# Side-chain changes in a nanobody against an Actinomycetota PAS domain-containing protein

The target, a PAS domain-containing protein from Actinomycetota: MAQNGQQPLPLIMMRELADNVATPLFLVDREGVLVYYNEAAEVLLGLRFVDAGSLTADQWSERWAAEDVEGNPLPNDQRPIAVAMRERRPTHRPMNLLNGDGSKRTIEVTAFPLLARADEVVGAVAIFWEHAGAG

The starting binder, a 119-residue nanobody: QVKLQESGGGLVQPGESLTLSCAVSVRDGKVIVMGWYRQAPGKQREMVASITLAGETDYLDSVKGRFTVSRDNTKNTVKLQMNSLKPEDTAIYYCNARILRDDRYKWYWGQGTQVTVSS

Modelled complex:
């Protein structure tokens, strides 16, 4: 069990929650490093978390490329997780996700920061699901 | 080590047709998505058409039914057949490829080819 670095309580609790929900959930720490995603997210991402492991923000952003719904590149700083962390509030948008196997899916993403005392950002969560049409 | 070579632009009259072509040369990688983007003076770049390795296509609404994208997976070439051209289709057209190498996507762009539809 990895306990090094003393994970903040909200991250620990969110990781536990992710295992108990059927909704795709993707969790990063305060640096944007991938901490976990659940089995429901594995279906949409096309890769088991045990095979992906921990990835930096640049690494997972390149692994699962993002586009806006018009097909233009979505810059990393405009991805919902990044916006939520920077603005310290929930955000939502549709986007296209290009998986490592080459499949493209239109998803709805809600992201929110994980806050500790004094509104310190300790991580962020994306909850996402597949959408059948343009939003 | 990635090269995109575009051809086929030019000047045409309204209602005429053009075919754009782009060859993608890559040593170590898989060309997953190929497509065409365009940019008119003073406007933002927009996606015109894309096609995945499996043949799934996507089009800008204003060109649906007039433009057709296709690819040859053995030569890594993508073509855009542009029919019923209108003055509003005037733009620089850029070939684009999304190439997967070492489990990472990179976006690659051609130099652009001018399409002018006289008004």

The site spans two stretches of the target. One runs from helical E62 and R63 into a loop carrying A65, E67, G71 and P73. The other runs from L98 to K104, two strand segments joined by a turn. The nanobody meets them with its three CDR loops and some framework residues. Numbering is sequential along each chain and follows no antibody scheme.

All structures and outcomes here are computed, and none has been tested experimentally. Each step makes one substitution in the best design so far, which I call the reference.

## 1. T52L

If the binder carries T52L, it is predicted to bind much less strongly. Binder T52, in CDR2, makes no consistent target contact in the starting design, yet the leucine variant has no reliable docked position. Lost contacts do not explain this. The spot may need threonine's small size or its hydroxyl.

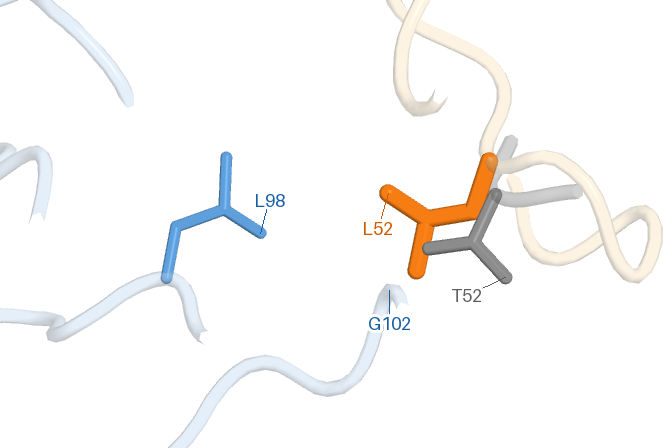
T52L near target L98 and G102, with the old side chain in gray, the new one in orange and target residues in blue. In every panel, a dashed line is a polar contact in that particular model; the text goes by what most predictions agree on, which may be fewer bonds.

## 2. K106R

With K106R, predicted binding stays about where it is. This CDR3 lysine forms a salt bridge with target E62, and arginine forms the same bridge. Either positive group seems to serve, so the reference keeps its lysine.

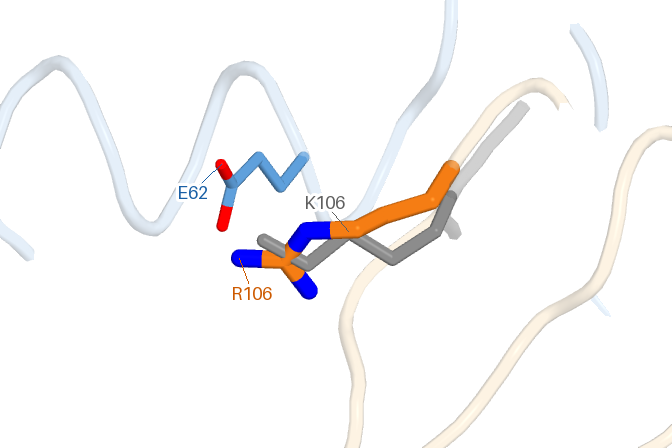
K106R beside target E62.

## 3. S50Y

The S50Y variant seems, by prediction, to bind far less strongly than the reference. Binder S50 in CDR2 only grazes target K104, and with tyrosine the complex cannot be modelled with confidence. Crowding by the ring is possible, as is the loss of something specific to serine.

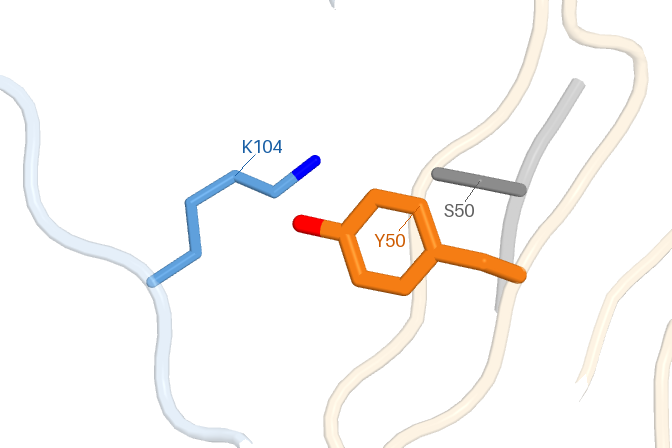
S50Y beside target K104.

## 4. W107H

Put W107H into the binder and it is expected to bind much more weakly. The CDR3 tryptophan lies against target E67 and P73, whereas the histidine variant finds no dependable binding mode. Proline rings often stack well on aromatic faces, and the smaller, more polar imidazole probably cannot replace the broad indole.

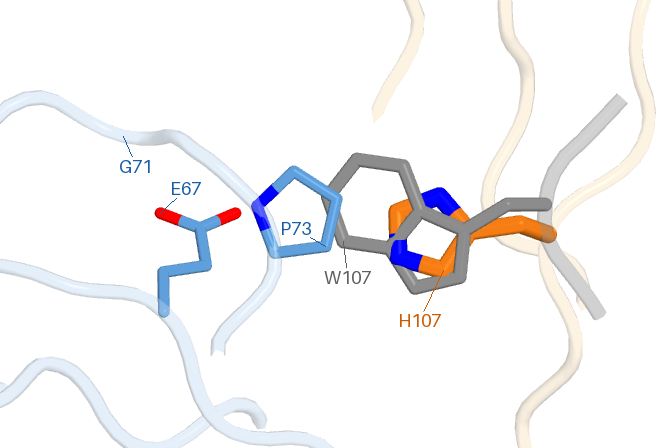
W107H with target E67, G71 and P73.

## 5. S50A

What happens with S50A is that predicted binding drops sharply. The light contact between binder S50 and target K104 again gives way to an uncertain complex. Alanine adds no bulk, so crowding cannot account for both substitutions here. Both remove serine's hydroxyl from its place, which might matter for local structure, though the contacts do not show this.

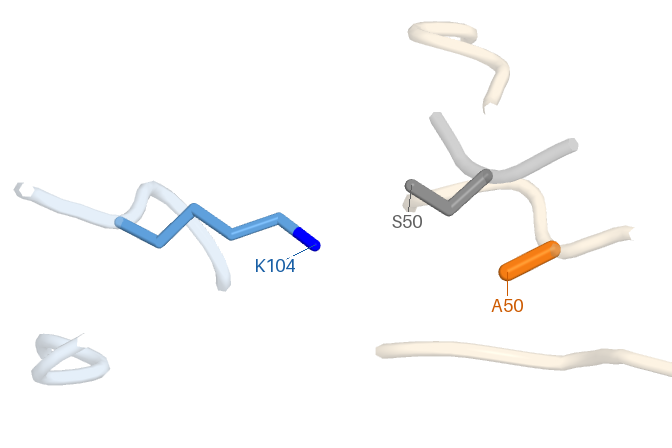
S50A beside target K104.

## 6. R104G

The R104G variant appears to bind far less strongly than the reference in the prediction. Binder R104 rests against target E62, and with glycine no convincing complex emerges. Removing the side chain gives up that contact and adds backbone freedom, which may unsettle CDR3 next to binder Y105 and its backbone hydrogen bond to target E62.

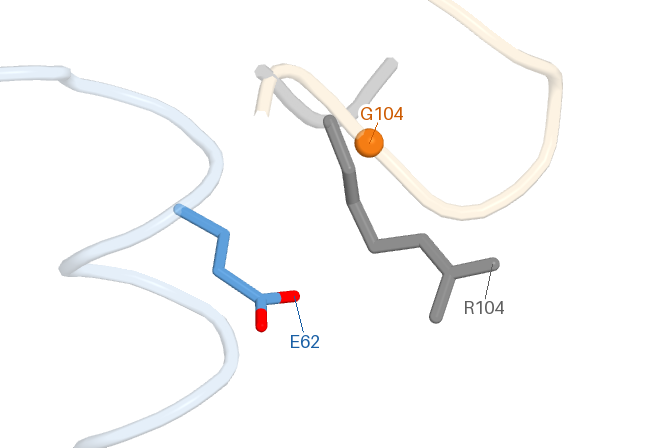
R104G beside target E62.

## 7. R98L

If the binder is given R98L, it is predicted to bind much more strongly. The CDR3 arginine forms a salt bridge with target E67 and touches target L98. Leucine gives up the bridge, keeps the contact with target L98 and adds one with target A65. Elsewhere, binder I32 picks up target G100, while binder Y105 loses touch with target L98.

Target A65 and L98 offer a nonpolar patch, and my inference is that a long, charged side chain fits it poorly, even with a salt bridge in return. R98L is carried forward as the new reference.

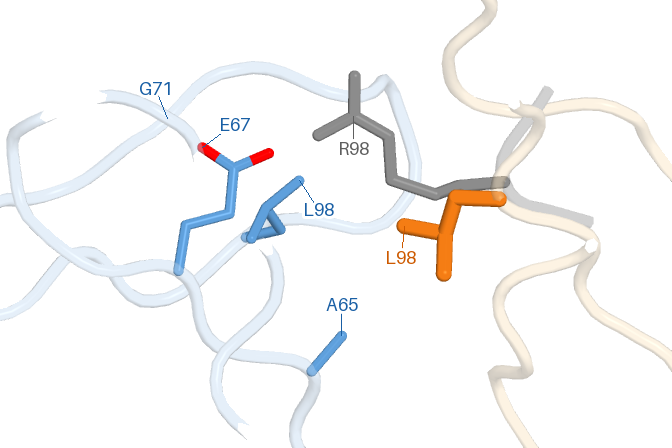
R98L with target A65, E67, G71 and L98.

## 8. I32L

With I32L, computed binding falls steeply. Both isoleucine and leucine at this CDR1 position contact target G100, and binder Y105 even gains a contact with that glycine. The contacts therefore do not explain the result. Isoleucine branches closer to the backbone, which may help shape the loop against the target's turn.

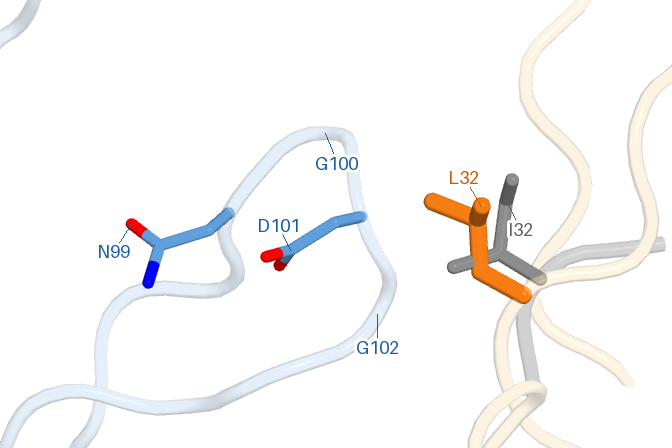
I32L beside the target turn from N99 to G102.

## 9. R104N

It seems that the R104N variant has about the same predicted affinity as the reference. Asparagine lies against target E62, as arginine does, so a positive charge looks unnecessary here. Together with step 6, run on the earlier reference, this suggests that having a side chain matters more than its charge. The reference keeps R104.

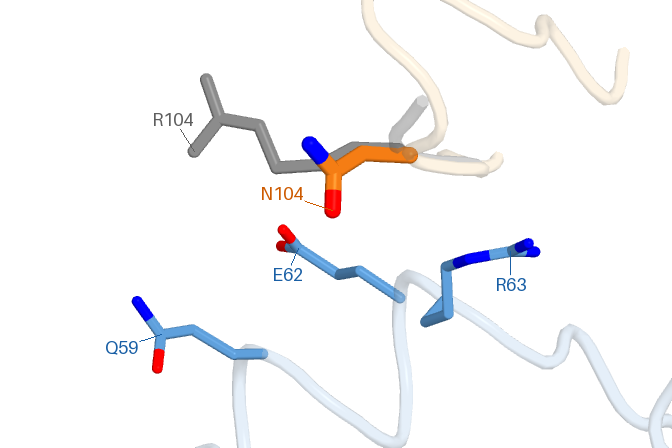
R104N with target Q59, E62 and R63.

## 10. T52E

Change the binder by T52E and modelled binding becomes much weaker. In the current reference, binder T52 sits against target G102, while the glutamate variant cannot be placed reliably. Nearby target D101 could repel the new charge, but neutral leucine also fares badly. The simpler reading is that a close approach to the turn favors a small residue like threonine.

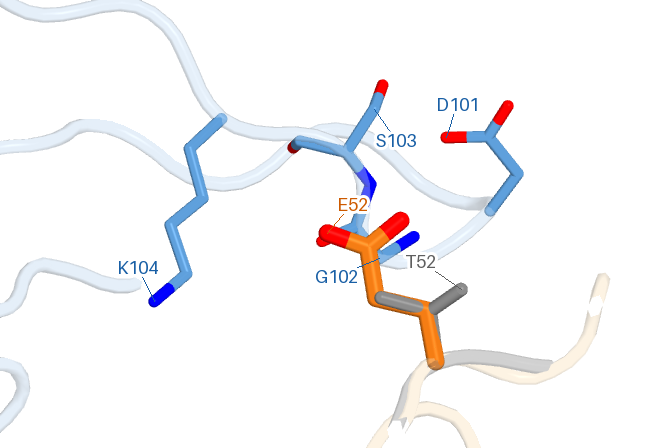
T52E overlaid on the reference pose, with target D101, G102, S103 and K104.

## 11. Y105W

What Y105W does to predicted binding is lower it greatly. Binder Y105 in CDR3 makes a backbone-to-backbone hydrogen bond with target E62 and nestles against target R63 and A65. With tryptophan, the docking is uncertain. The backbone could in principle make the same bond, so the cause probably lies in the ring's different shape or the missing hydroxyl.

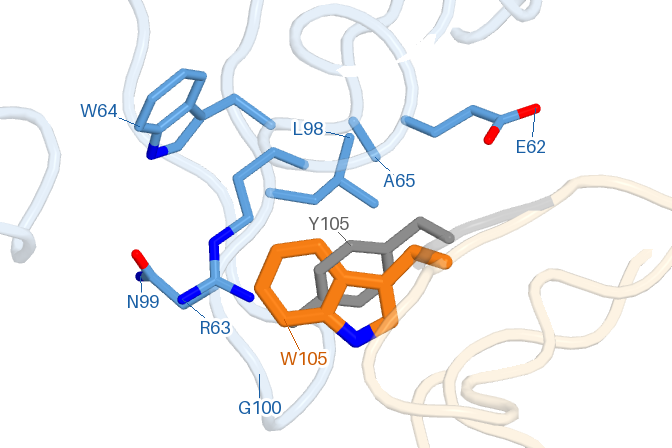
Y105W overlaid on the reference pose, with target E62 to A65 and L98 to G100.

## 12. L98A

The L98A variant looks, in the prediction, to bind about as strongly as the reference. Alanine gives up leucine's contacts with target A65 and L98 and makes no lasting ones of its own. Its neighbors adjust: binder Y105 trades target R63 for target L98, and binder I32 trades target G100 for D101. Binder R104 gains a salt bridge with target E62, and binder W107 loses target E67.

This suggests that step 7 owes more to removing arginine than to leucine's own packing, although the rearrangement may also compensate. Leucine stays in the reference.

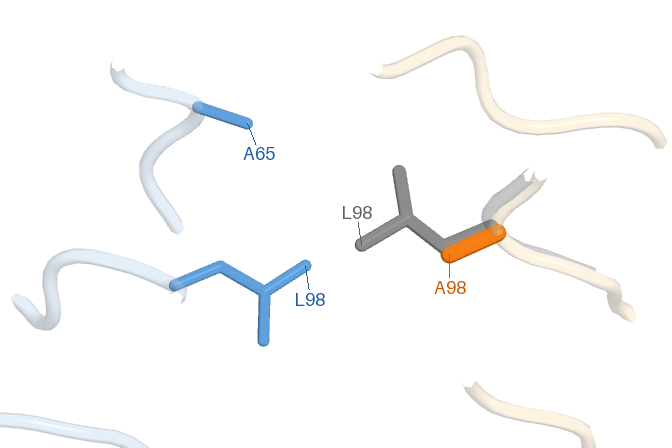
Binder L98A with target A65 and L98.

## 13. L98Y

If the binder takes L98Y, it is expected to bind far less strongly. In place of leucine's fit against target A65 and L98, there is no trustworthy bound arrangement. With leucine and alanine both ahead of arginine and tyrosine, the position appears to suit a nonpolar side chain of small to medium size.

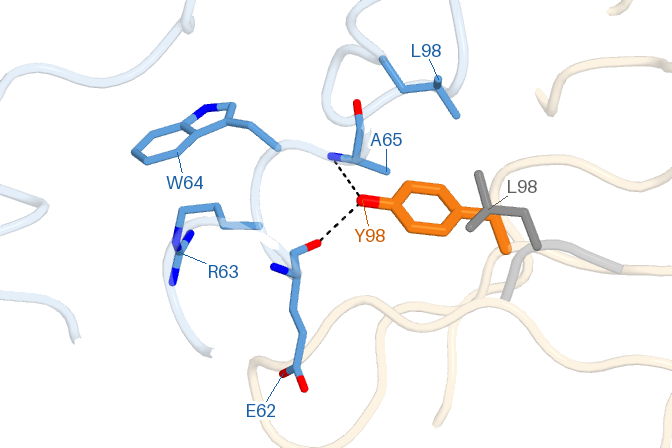
Binder L98Y with target E62 to A65 and L98.

## 14. Y105F

With Y105F, predicted binding goes down a long way. Tyrosine contacts target E62, R63 and A65, but the phenylalanine variant does not settle convincingly on the site. Only the hydroxyl is removed, and tryptophan lacks it too. In the starting design, binder Y105 also hydrogen-bonds to the backbone of target N99, so the hydroxyl may help reach that stretch. That bond is not seen in the current reference, which leaves the explanation tentative.

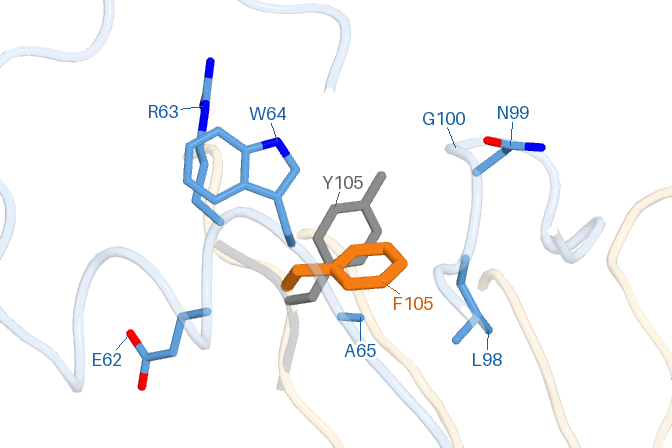
Y105F overlaid on the reference pose, with target E62 to A65 and L98 to G100.

## 15. I32Y

The I32Y variant seems much weaker than the reference in computed binding. Isoleucine lies against target G100, and the tyrosine variant yields no credible complex. The ring may be too large beside the turn, but since leucine also does poorly, shape probably matters as well as size.

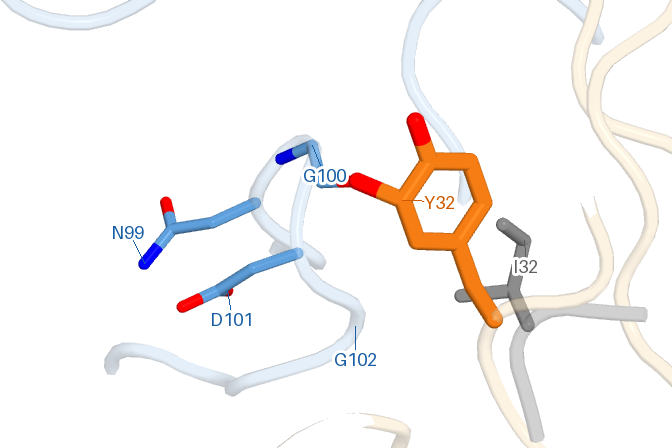
I32Y beside the target turn from N99 to G102.

## 16. V33K

If the binder is edited by V33K, it is predicted to bind more strongly. The CDR1 valine only brushes target L98 and G102. Lysine lies along target L98, forms a salt bridge with target E67 and hydrogen-bonds to the backbone of target G71. Elsewhere, binder R104 gains a salt bridge with target E62, and binder W107 loses its contact with target E67.

Lysine plausibly suits this spot because its hydrocarbon stem covers the leucine while its charged tip reaches the acidic loop. It restores a partner to target E67, whose bridge is lost in step 7, and this apparently outweighs the nearby like charge of target K104. V33K is carried forward.

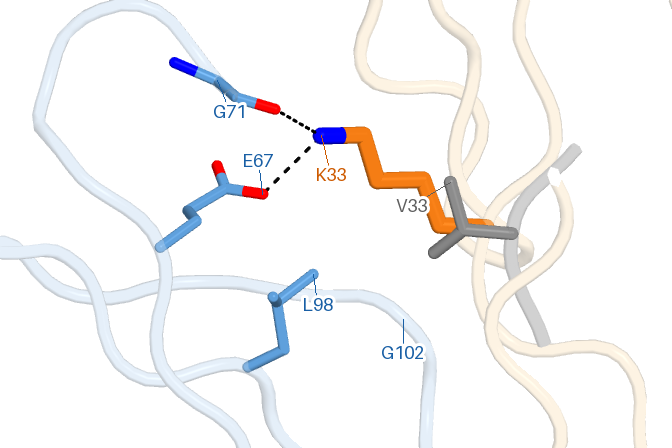
V33K with target E67, G71, L98 and G102.

## The best design and what the target favors

The best design is V33K/R98L, with a confidently modelled interface and much stronger predicted binding than the start.

Its sequence: QVKLQESGGGLVQPGESLTLSCAVSVRDGKVIKMGWYRQAPGKQREMVASITLAGETDYLDSVKGRFTVSRDNTKNTVKLQMNSLKPEDTAIYYCNALILRDDRYKWYWGQGTQVTVSS

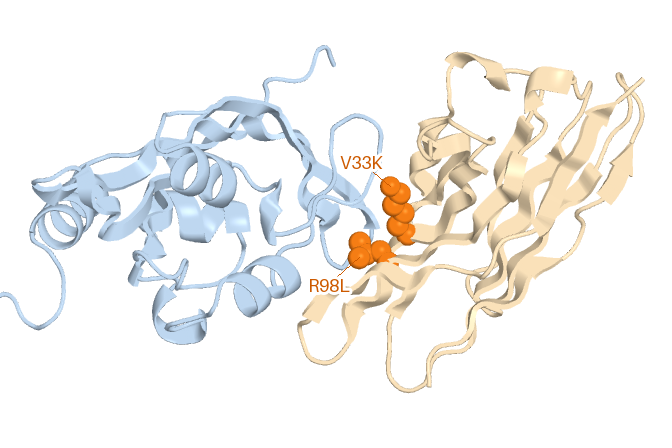
The whole final complex, with the target in pale blue, the binder in pale orange and the V33K/R98L side chains as orange spheres.

The predictions favor a modest nonpolar residue at binder position 98, facing target A65 and L98, with leucine and alanine about equal. They favor pairing target E67 with a lysine at binder position 33. Binder Y105 is preferred beside target E62 to A65, and binder W107 against target P73. Next to target E62 there is some latitude, with arginine or asparagine at binder position 104 and lysine or arginine at 106.

Along the target's G100 to K104 stretch, the predictions favor keeping binder I32, S50 and T52, the last of which hydrogen-bonds to the backbone of target G102 in the final model. Binder D58 forms a salt bridge with target K104, and binder Y37 hydrogen-bonds to the backbone of target G71, though neither is varied here.

The changes to avoid in the binder, by these predictions, are arginine or tyrosine at 98, glycine at 104 and larger side chains at 32, 50 or 52. Even the mild-looking I32L, S50A and Y105F are strongly disfavored, as are the aromatic swaps Y105W and W107H.